Biochemist: The target is a polyketide cyclase from Mycobacteriales, with this sequence: MIEMEREVTTAVAPDRVFDYLSDFTTTEQWEPATVRTVRISGDGGVGTRYANTSRFAGRTSDLEYEVLGVTPGRSIQLRGHNDSLIAHDIITVTPCEGGSKVTYRIEFAFQGWLRWAEPILRIPVGSLMDNGVRGLQRELAKL

The starting minibinder is: DKPVKEFVEFFKFMKALASDELFVEVADAVENDPEGRELLREFEEEYPEVFEEFRREVERRRRAQ

Backbone model:
């Protein structure tokens, strides 16, 4: 399993940051790898589903995400899946001096023979995370 | 069959782009898993010339460590 975590700080108030990030369709704006993220059903609470299409390692992949947990104003957890990957995304917003800290954690369980490729797959996963941090800093500054 | 073909394409990618250390880590992970050893047996049966190339690359990269 690949586990990674990144932090982003912003001057934006925590409630505004959480409202933005708790809508997973905003990955179209801040995550450069995202081709499309569309809400299939739900209102943003537990059980909300999204269809995601992303570029990864030179390929396009489709995942379906479901919201597993929400702590209002503080955290949201999603589980994405397809035949090749089970992904957990854990987004946490913490108040800090002058604004907010966003912690974005991922847990990617590649399936089948791909689990042996994880030492190499950490590279494009790391790039996805680093590019996401830069995009998120940019988009949060616009709030 | 399909997993073997996909692994062969991944091997070609690794050969071109992976560092020796990363290549060896993948090879070790496959060889240390019973399902991985079965995949390597099928790899040898279905693609014997490519499998021999894989073995040579693993050996060469282990020596470079």

None of these binders has been made or assayed, so all structures and outcomes are predictions. What happens with the binder substitutions E6->I and V26->R?

Structural biologist: E6, in helix 1, hydrogen-bonds to target W113 and rests against it, while V26, in helix 2, meets target P119 and I120. Predicted affinity decreases sharply, so the starting design remains the parent. No reliable pose emerges, but a lost hydrogen bond or a charge against nonpolar residues could be responsible.

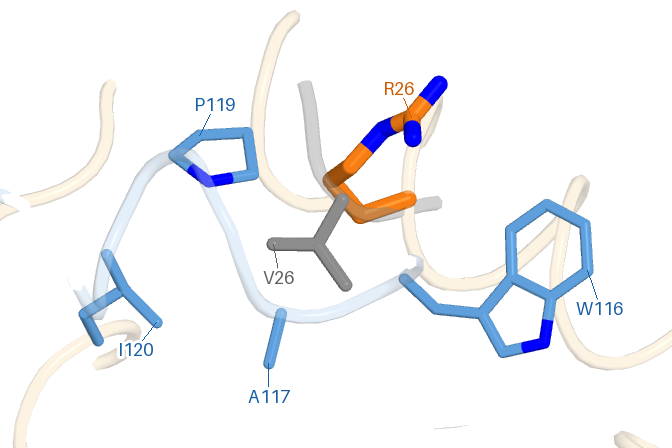
V26->R is shown with the old side chain in gray, the new one in orange, and target W116, A117, P119 and I120 in blue. Only one of the repeated predictions is pictured each time, with dashes for its possible hydrogen bonds; the text counts only contacts that most of the models share.

Biochemist: How about F7->Y with G36->L?

Structural biologist: F7, in helix 1, leans on target W113, and G36, in helix 3, grazes target W116. This candidate is predicted to bind far worse. Its placement is uncertain, so I can only suggest that the added hydroxyl or the leucine lacks room.

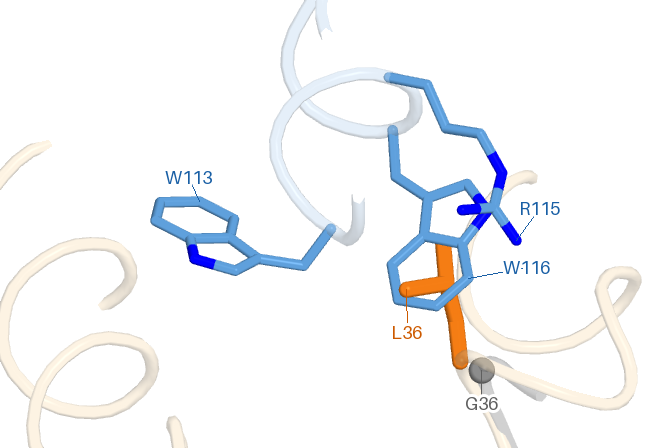
G36->L is overlaid on the parent's pose beside target W113, R115 and W116.

Biochemist: And F10->V with G36->V?

Structural biologist: F10 reaches from helix 1 to target W113, A117 and I120, whereas G36 hardly meets target W116. The pair is expected to hurt badly, and yields no dependable pose. Valine may be too short to replace the ring, or too bulky to replace glycine.

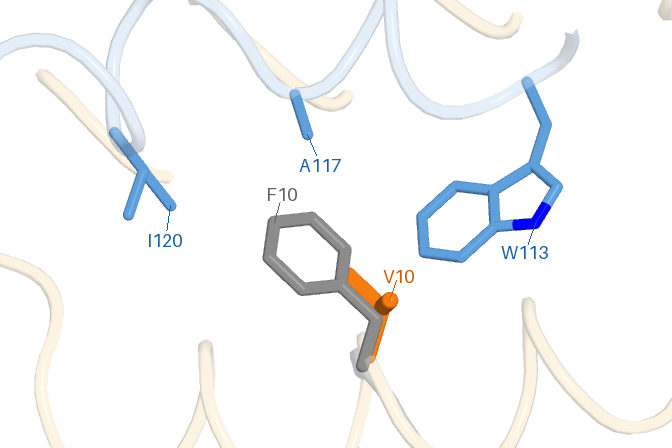
F10->V is overlaid on the parent's pose with target W113, A117 and I120.

Biochemist: What does D33->Y do alone?

Structural biologist: D33, in a binder loop, forms a salt bridge with target R115 and both touches and hydrogen-bonds to target W116. The candidate greatly underperforms in silico. Tyrosine's contacts are unresolved, but it cannot supply the negative charge that pairs with arginine, which probably matters.

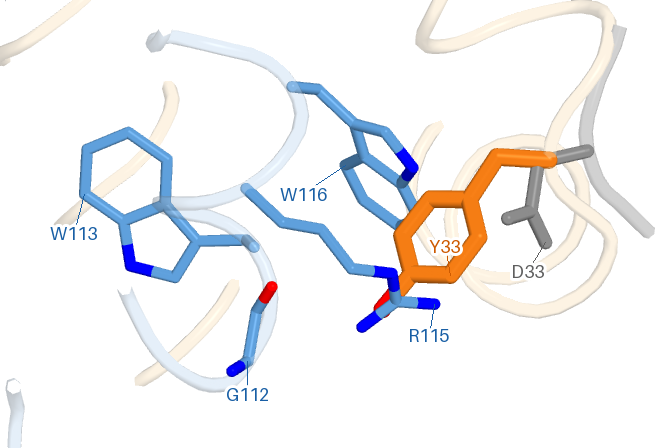
D33->Y is set onto the parent's pose near target G112, W113, R115 and W116.

Biochemist: Suppose F7->N comes with F10->L?

Structural biologist: Both rings lie against target W113, and F10 also meets target A117 and I120. Predicted affinity decreases. There is no trustworthy pose, though the smaller side chains would plausibly cover less of that nonpolar patch.

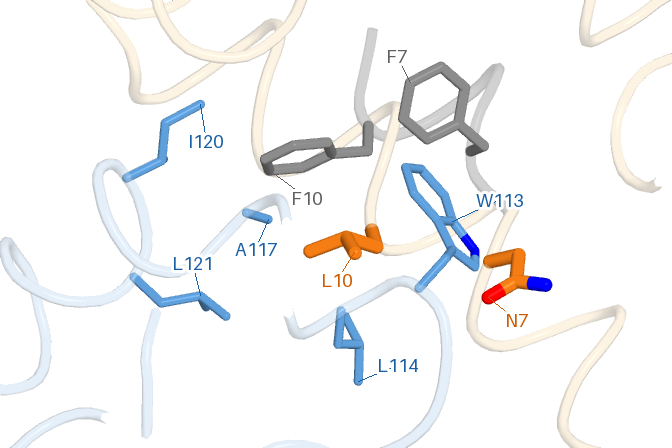
F10->L and F7->N appear with target W113, L114, A117, I120 and L121.

Biochemist: What about F10->A and L39->S?

Structural biologist: F10 spans target W113, A117 and I120, and L39, in helix 3, sits against target W116. This candidate is predicted to bind much worse, with no settled placement. Both substitutions remove hydrophobic bulk, which may leave the tryptophans poorly supported.

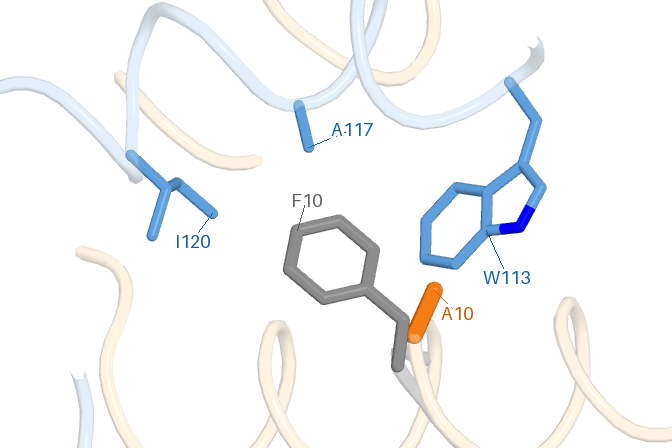
F10->A is superimposed on the parent's pose beside target W113, A117 and I120.

Biochemist: How does F7->V with V26->W fare?

Structural biologist: F7 contacts target W113, and V26 contacts target P119 and I120. Predicted affinity decreases steeply. The new contacts are unclear; valine might leave a gap in helix 1, or tryptophan might crowd helix 2 away from the target.

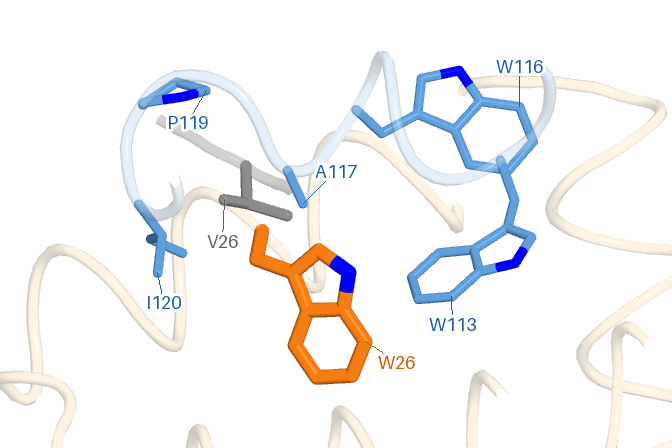
V26->W is drawn with target W113, W116, A117, P119 and I120.

Biochemist: And F13->D together with V30->L?

Structural biologist: F13, in helix 1, only brushes target I120, while V30, in helix 2, rests on target W116. The candidate underperforms in silico and cannot be placed reliably. Aspartate might destabilize the binder's helix, or the longer leucine might fit poorly against the indole.

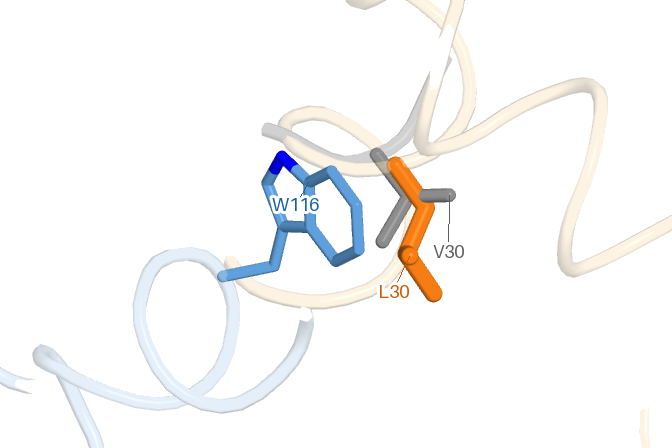
V30->L is shown beside target W116.

Biochemist: What follows from F7->N and L39->P?

Structural biologist: F7 lies against target W113, and L39 against target W116. Together the substitutions are expected to hurt. The pose is uncertain, but asparagine gives up an aromatic surface and proline tends to disrupt helices, so either could contribute.

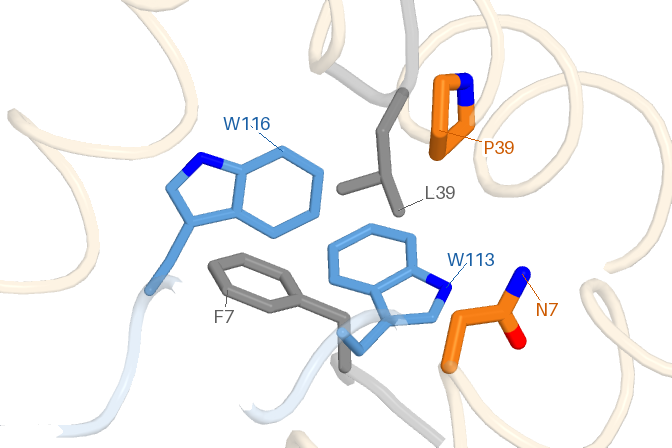
L39->P and F7->N appear alongside target W113 and W116.

Biochemist: What if helix 2 takes L22->F and V26->F?

Structural biologist: Both original residues touch target P119, and V26 also reaches target I120. The candidate underperforms in silico by a wide margin. No convincing pose appears; perhaps the rings are too large for a surface that accommodates aliphatic side chains.

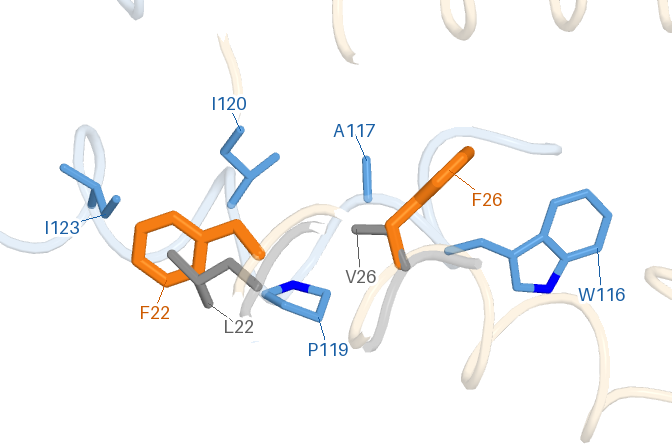
V26->F and L22->F are drawn with target W116, A117, P119, I120 and I123.

Biochemist: And L22->F paired with E25->D?

Structural biologist: L22 and E25 both meet target P119 from helix 2. Predicted affinity decreases greatly, and the placement is unresolved. Phenylalanine may fit badly, as it is common to this candidate and the previous one, but aspartate also has less reach and suits helices less than glutamate.

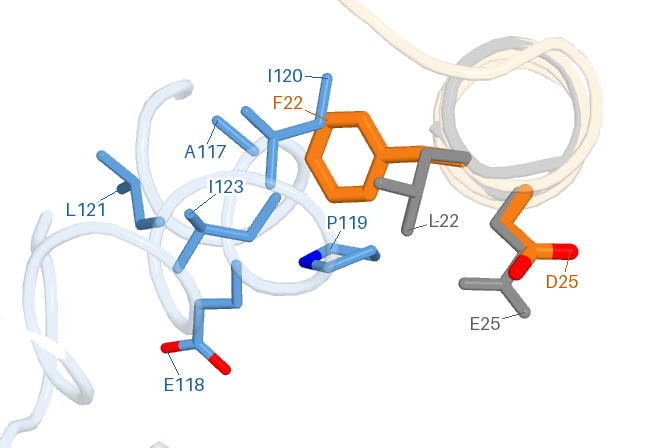
L22->F and E25->D are overlaid on the parent's pose with target A117, E118, P119, I120, L121 and I123.

Biochemist: What about D33->L by itself?

Structural biologist: That replaces the aspartate that pairs with target R115 and hydrogen-bonds to target W116. It is expected to hurt severely, and gives no dependable pose. Leucine and tyrosine both lack the carboxylate, which suggests that hydrophobic surface cannot stand in for it here.

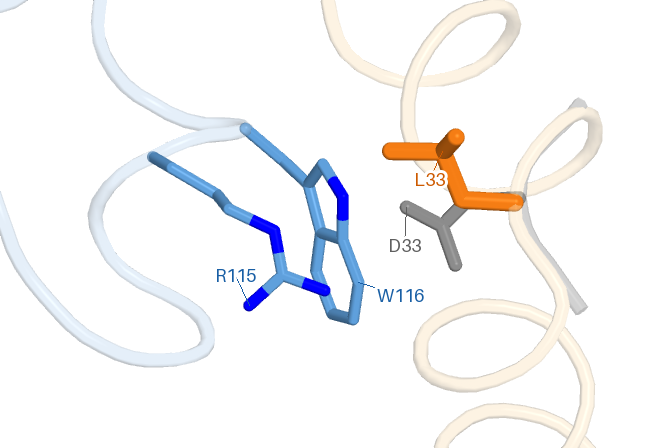
D33->L is set onto the parent's pose beside target R115 and W116.

Biochemist: How do P3->R and V26->R do together?

Structural biologist: P3, in helix 1, skims target W113, and V26 sits against target P119 and I120. The candidate is predicted to bind worse. Its contacts are uncertain, but arginine may be too large or too polar for position 26. Every candidate with a bigger residue there falls short, though each carries another substitution.

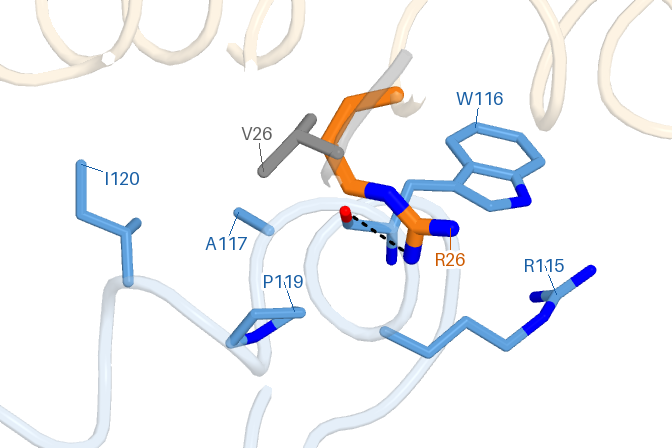
V26->R appears with target R115, W116, A117, P119 and I120.

Biochemist: What does A29->N do?

Structural biologist: A29, in helix 2, rests against target W116. Predicted affinity increases greatly, and this candidate becomes the parent. N29 keeps that contact and adds a hydrogen bond to the backbone of W116. The likely benefit is that a compact amide satisfies a main-chain polar group without sacrificing packing.

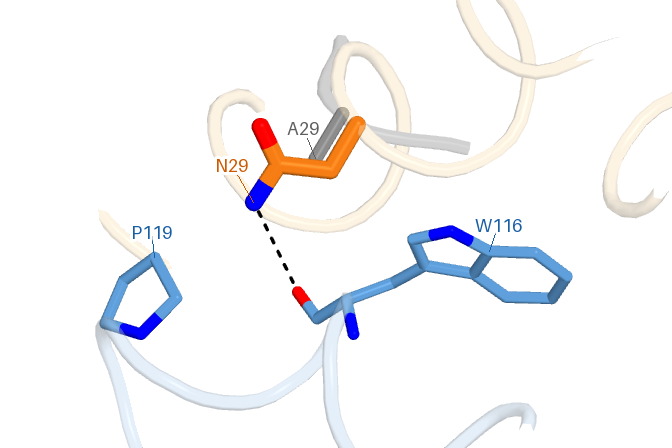
A29->N is shown with target W116 and P119.

Biochemist: On that parent, what about A18->V and L39->F?

Structural biologist: A18, in a binder loop, scarcely reaches target I120, and L39 contacts target W116. The candidate outperforms in silico, so both substitutions join N29 in the parent. V18 now sits against I120, and F39 touches target W113 as well as W116, although binder L22 loses a contact with I120. Fuller nonpolar coverage probably helps, but neither substitution can be credited alone.

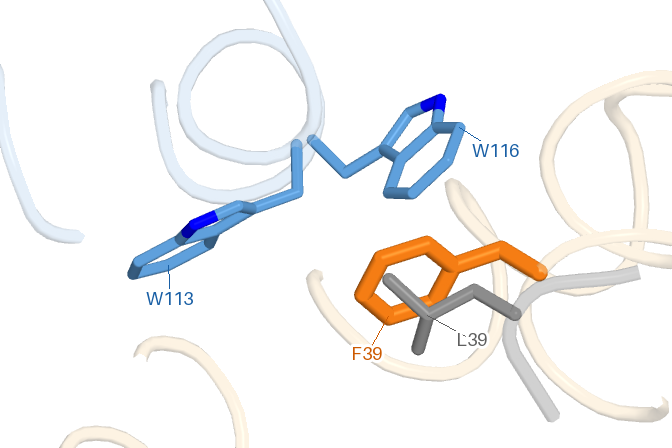
L39->F is drawn with target W113 and W116.

Biochemist: What happens with V18->W?

Structural biologist: V18 lies against target I120. With tryptophan, the candidate is predicted to bind far worse, so valine stays. W18 still touches I120, but binder M14, in helix 1, no longer does. The large ring may take its place at a neighbor's expense.

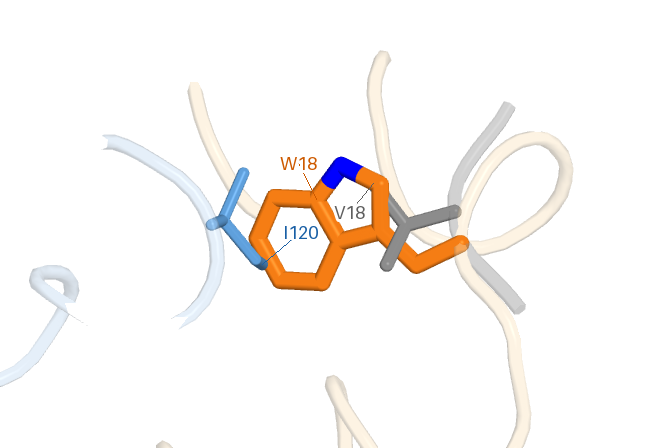
V18->W appears beside target I120.

Biochemist: And F7->E with E25->Y?

Structural biologist: F7 leans on target W113, and E25 on target P119. Predicted affinity decreases sharply. Y25 reaches target P119 and I120, but E7 makes no consistent contact and the binder shifts. Binder F13 picks up target W113 and A117, while binder E6 loses its hydrogen bond to W113 and binder F10 leaves A117 and I120. Losing the F7 ring may unseat helix 1, though tyrosine could also drive the shift.

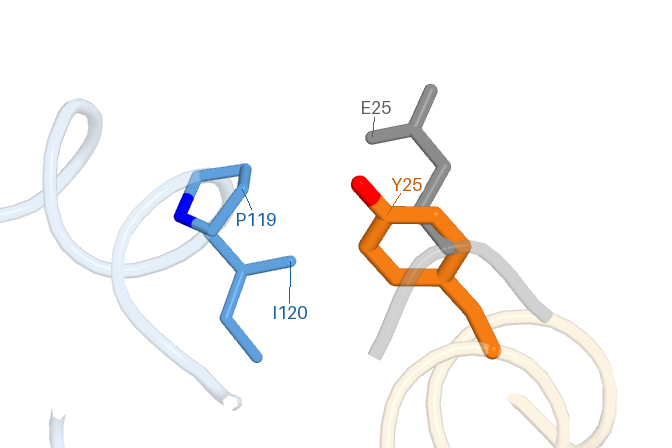
E25->Y is shown with target P119 and I120.

Biochemist: How about E25->Q and R55->M?

Structural biologist: E25 touches target P119, while R55, in helix 4, has no persistent contact with the target. Predicted affinity is essentially unchanged, and the parent stays. Q25 still meets P119, and M55 gains no lasting contact, suggesting that reach matters more than charge at position 25.

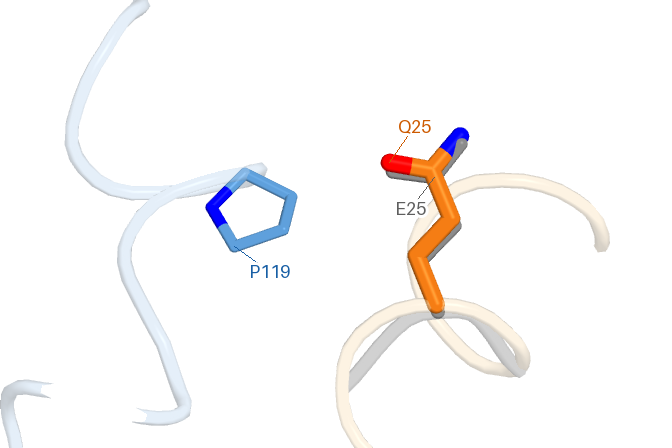
E25->Q is drawn beside target P119.

Biochemist: Which design comes out best overall?

Structural biologist: The one carrying A29->N, A18->V and L39->F. It is predicted to bind far better than the start, and its interface is modelled with confidence. Its sequence is: DKPVKEFVEFFKFMKALVSDELFVEVADNVENDPEGREFLREFEEEYPEVFEEFRREVERRRRAQ

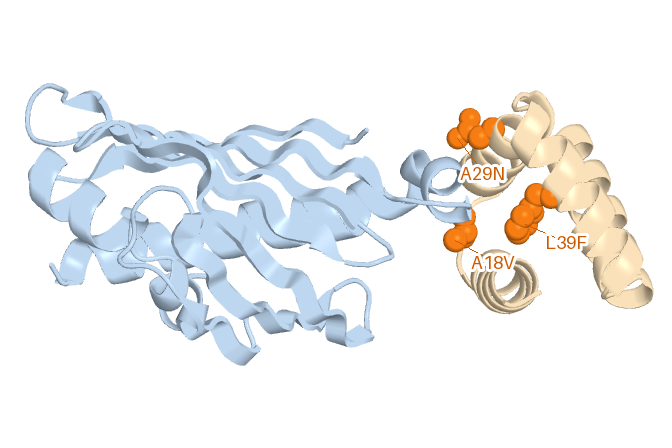
The whole final complex is shown with the target in pale blue, the binder in pale orange, and the side chains that differ from the start as orange spheres.

Biochemist: So what does this target want from a binder?

Structural biologist: The predictions favor a closely fitted hydrophobic surface around the target's helical residues W113, W116, A117, P119 and I120. On the binder, that means aromatic rings at 7, 10 and 39 against W113, with F10 extending to A117 and I120, and F39 to W116. Moderately sized nonpolar side chains complete the cover: binder M14 and V18 on I120, L22 on P119, V30 on W116, and V26, in the final model, on A117 and I120.

They also favor well-placed polar groups. Binder N29 hydrogen-bonds to the backbone of target W116, and binder E6 to target W113. The binder's acidic D33 and E35 pair with target R115, with D33 also hydrogen-bonding to W116. At binder position 25, either glutamate or glutamine appears to serve.

The clearest things to avoid are a hydrophobic replacement for D33 and tryptophan at 18, since each is expected to hurt badly on its own. The predictions also disfavor shrinking F7 or F10, enlarging L22, V26 or G36, and putting serine or proline at 39, but those lessons come from paired substitutions and are less certain.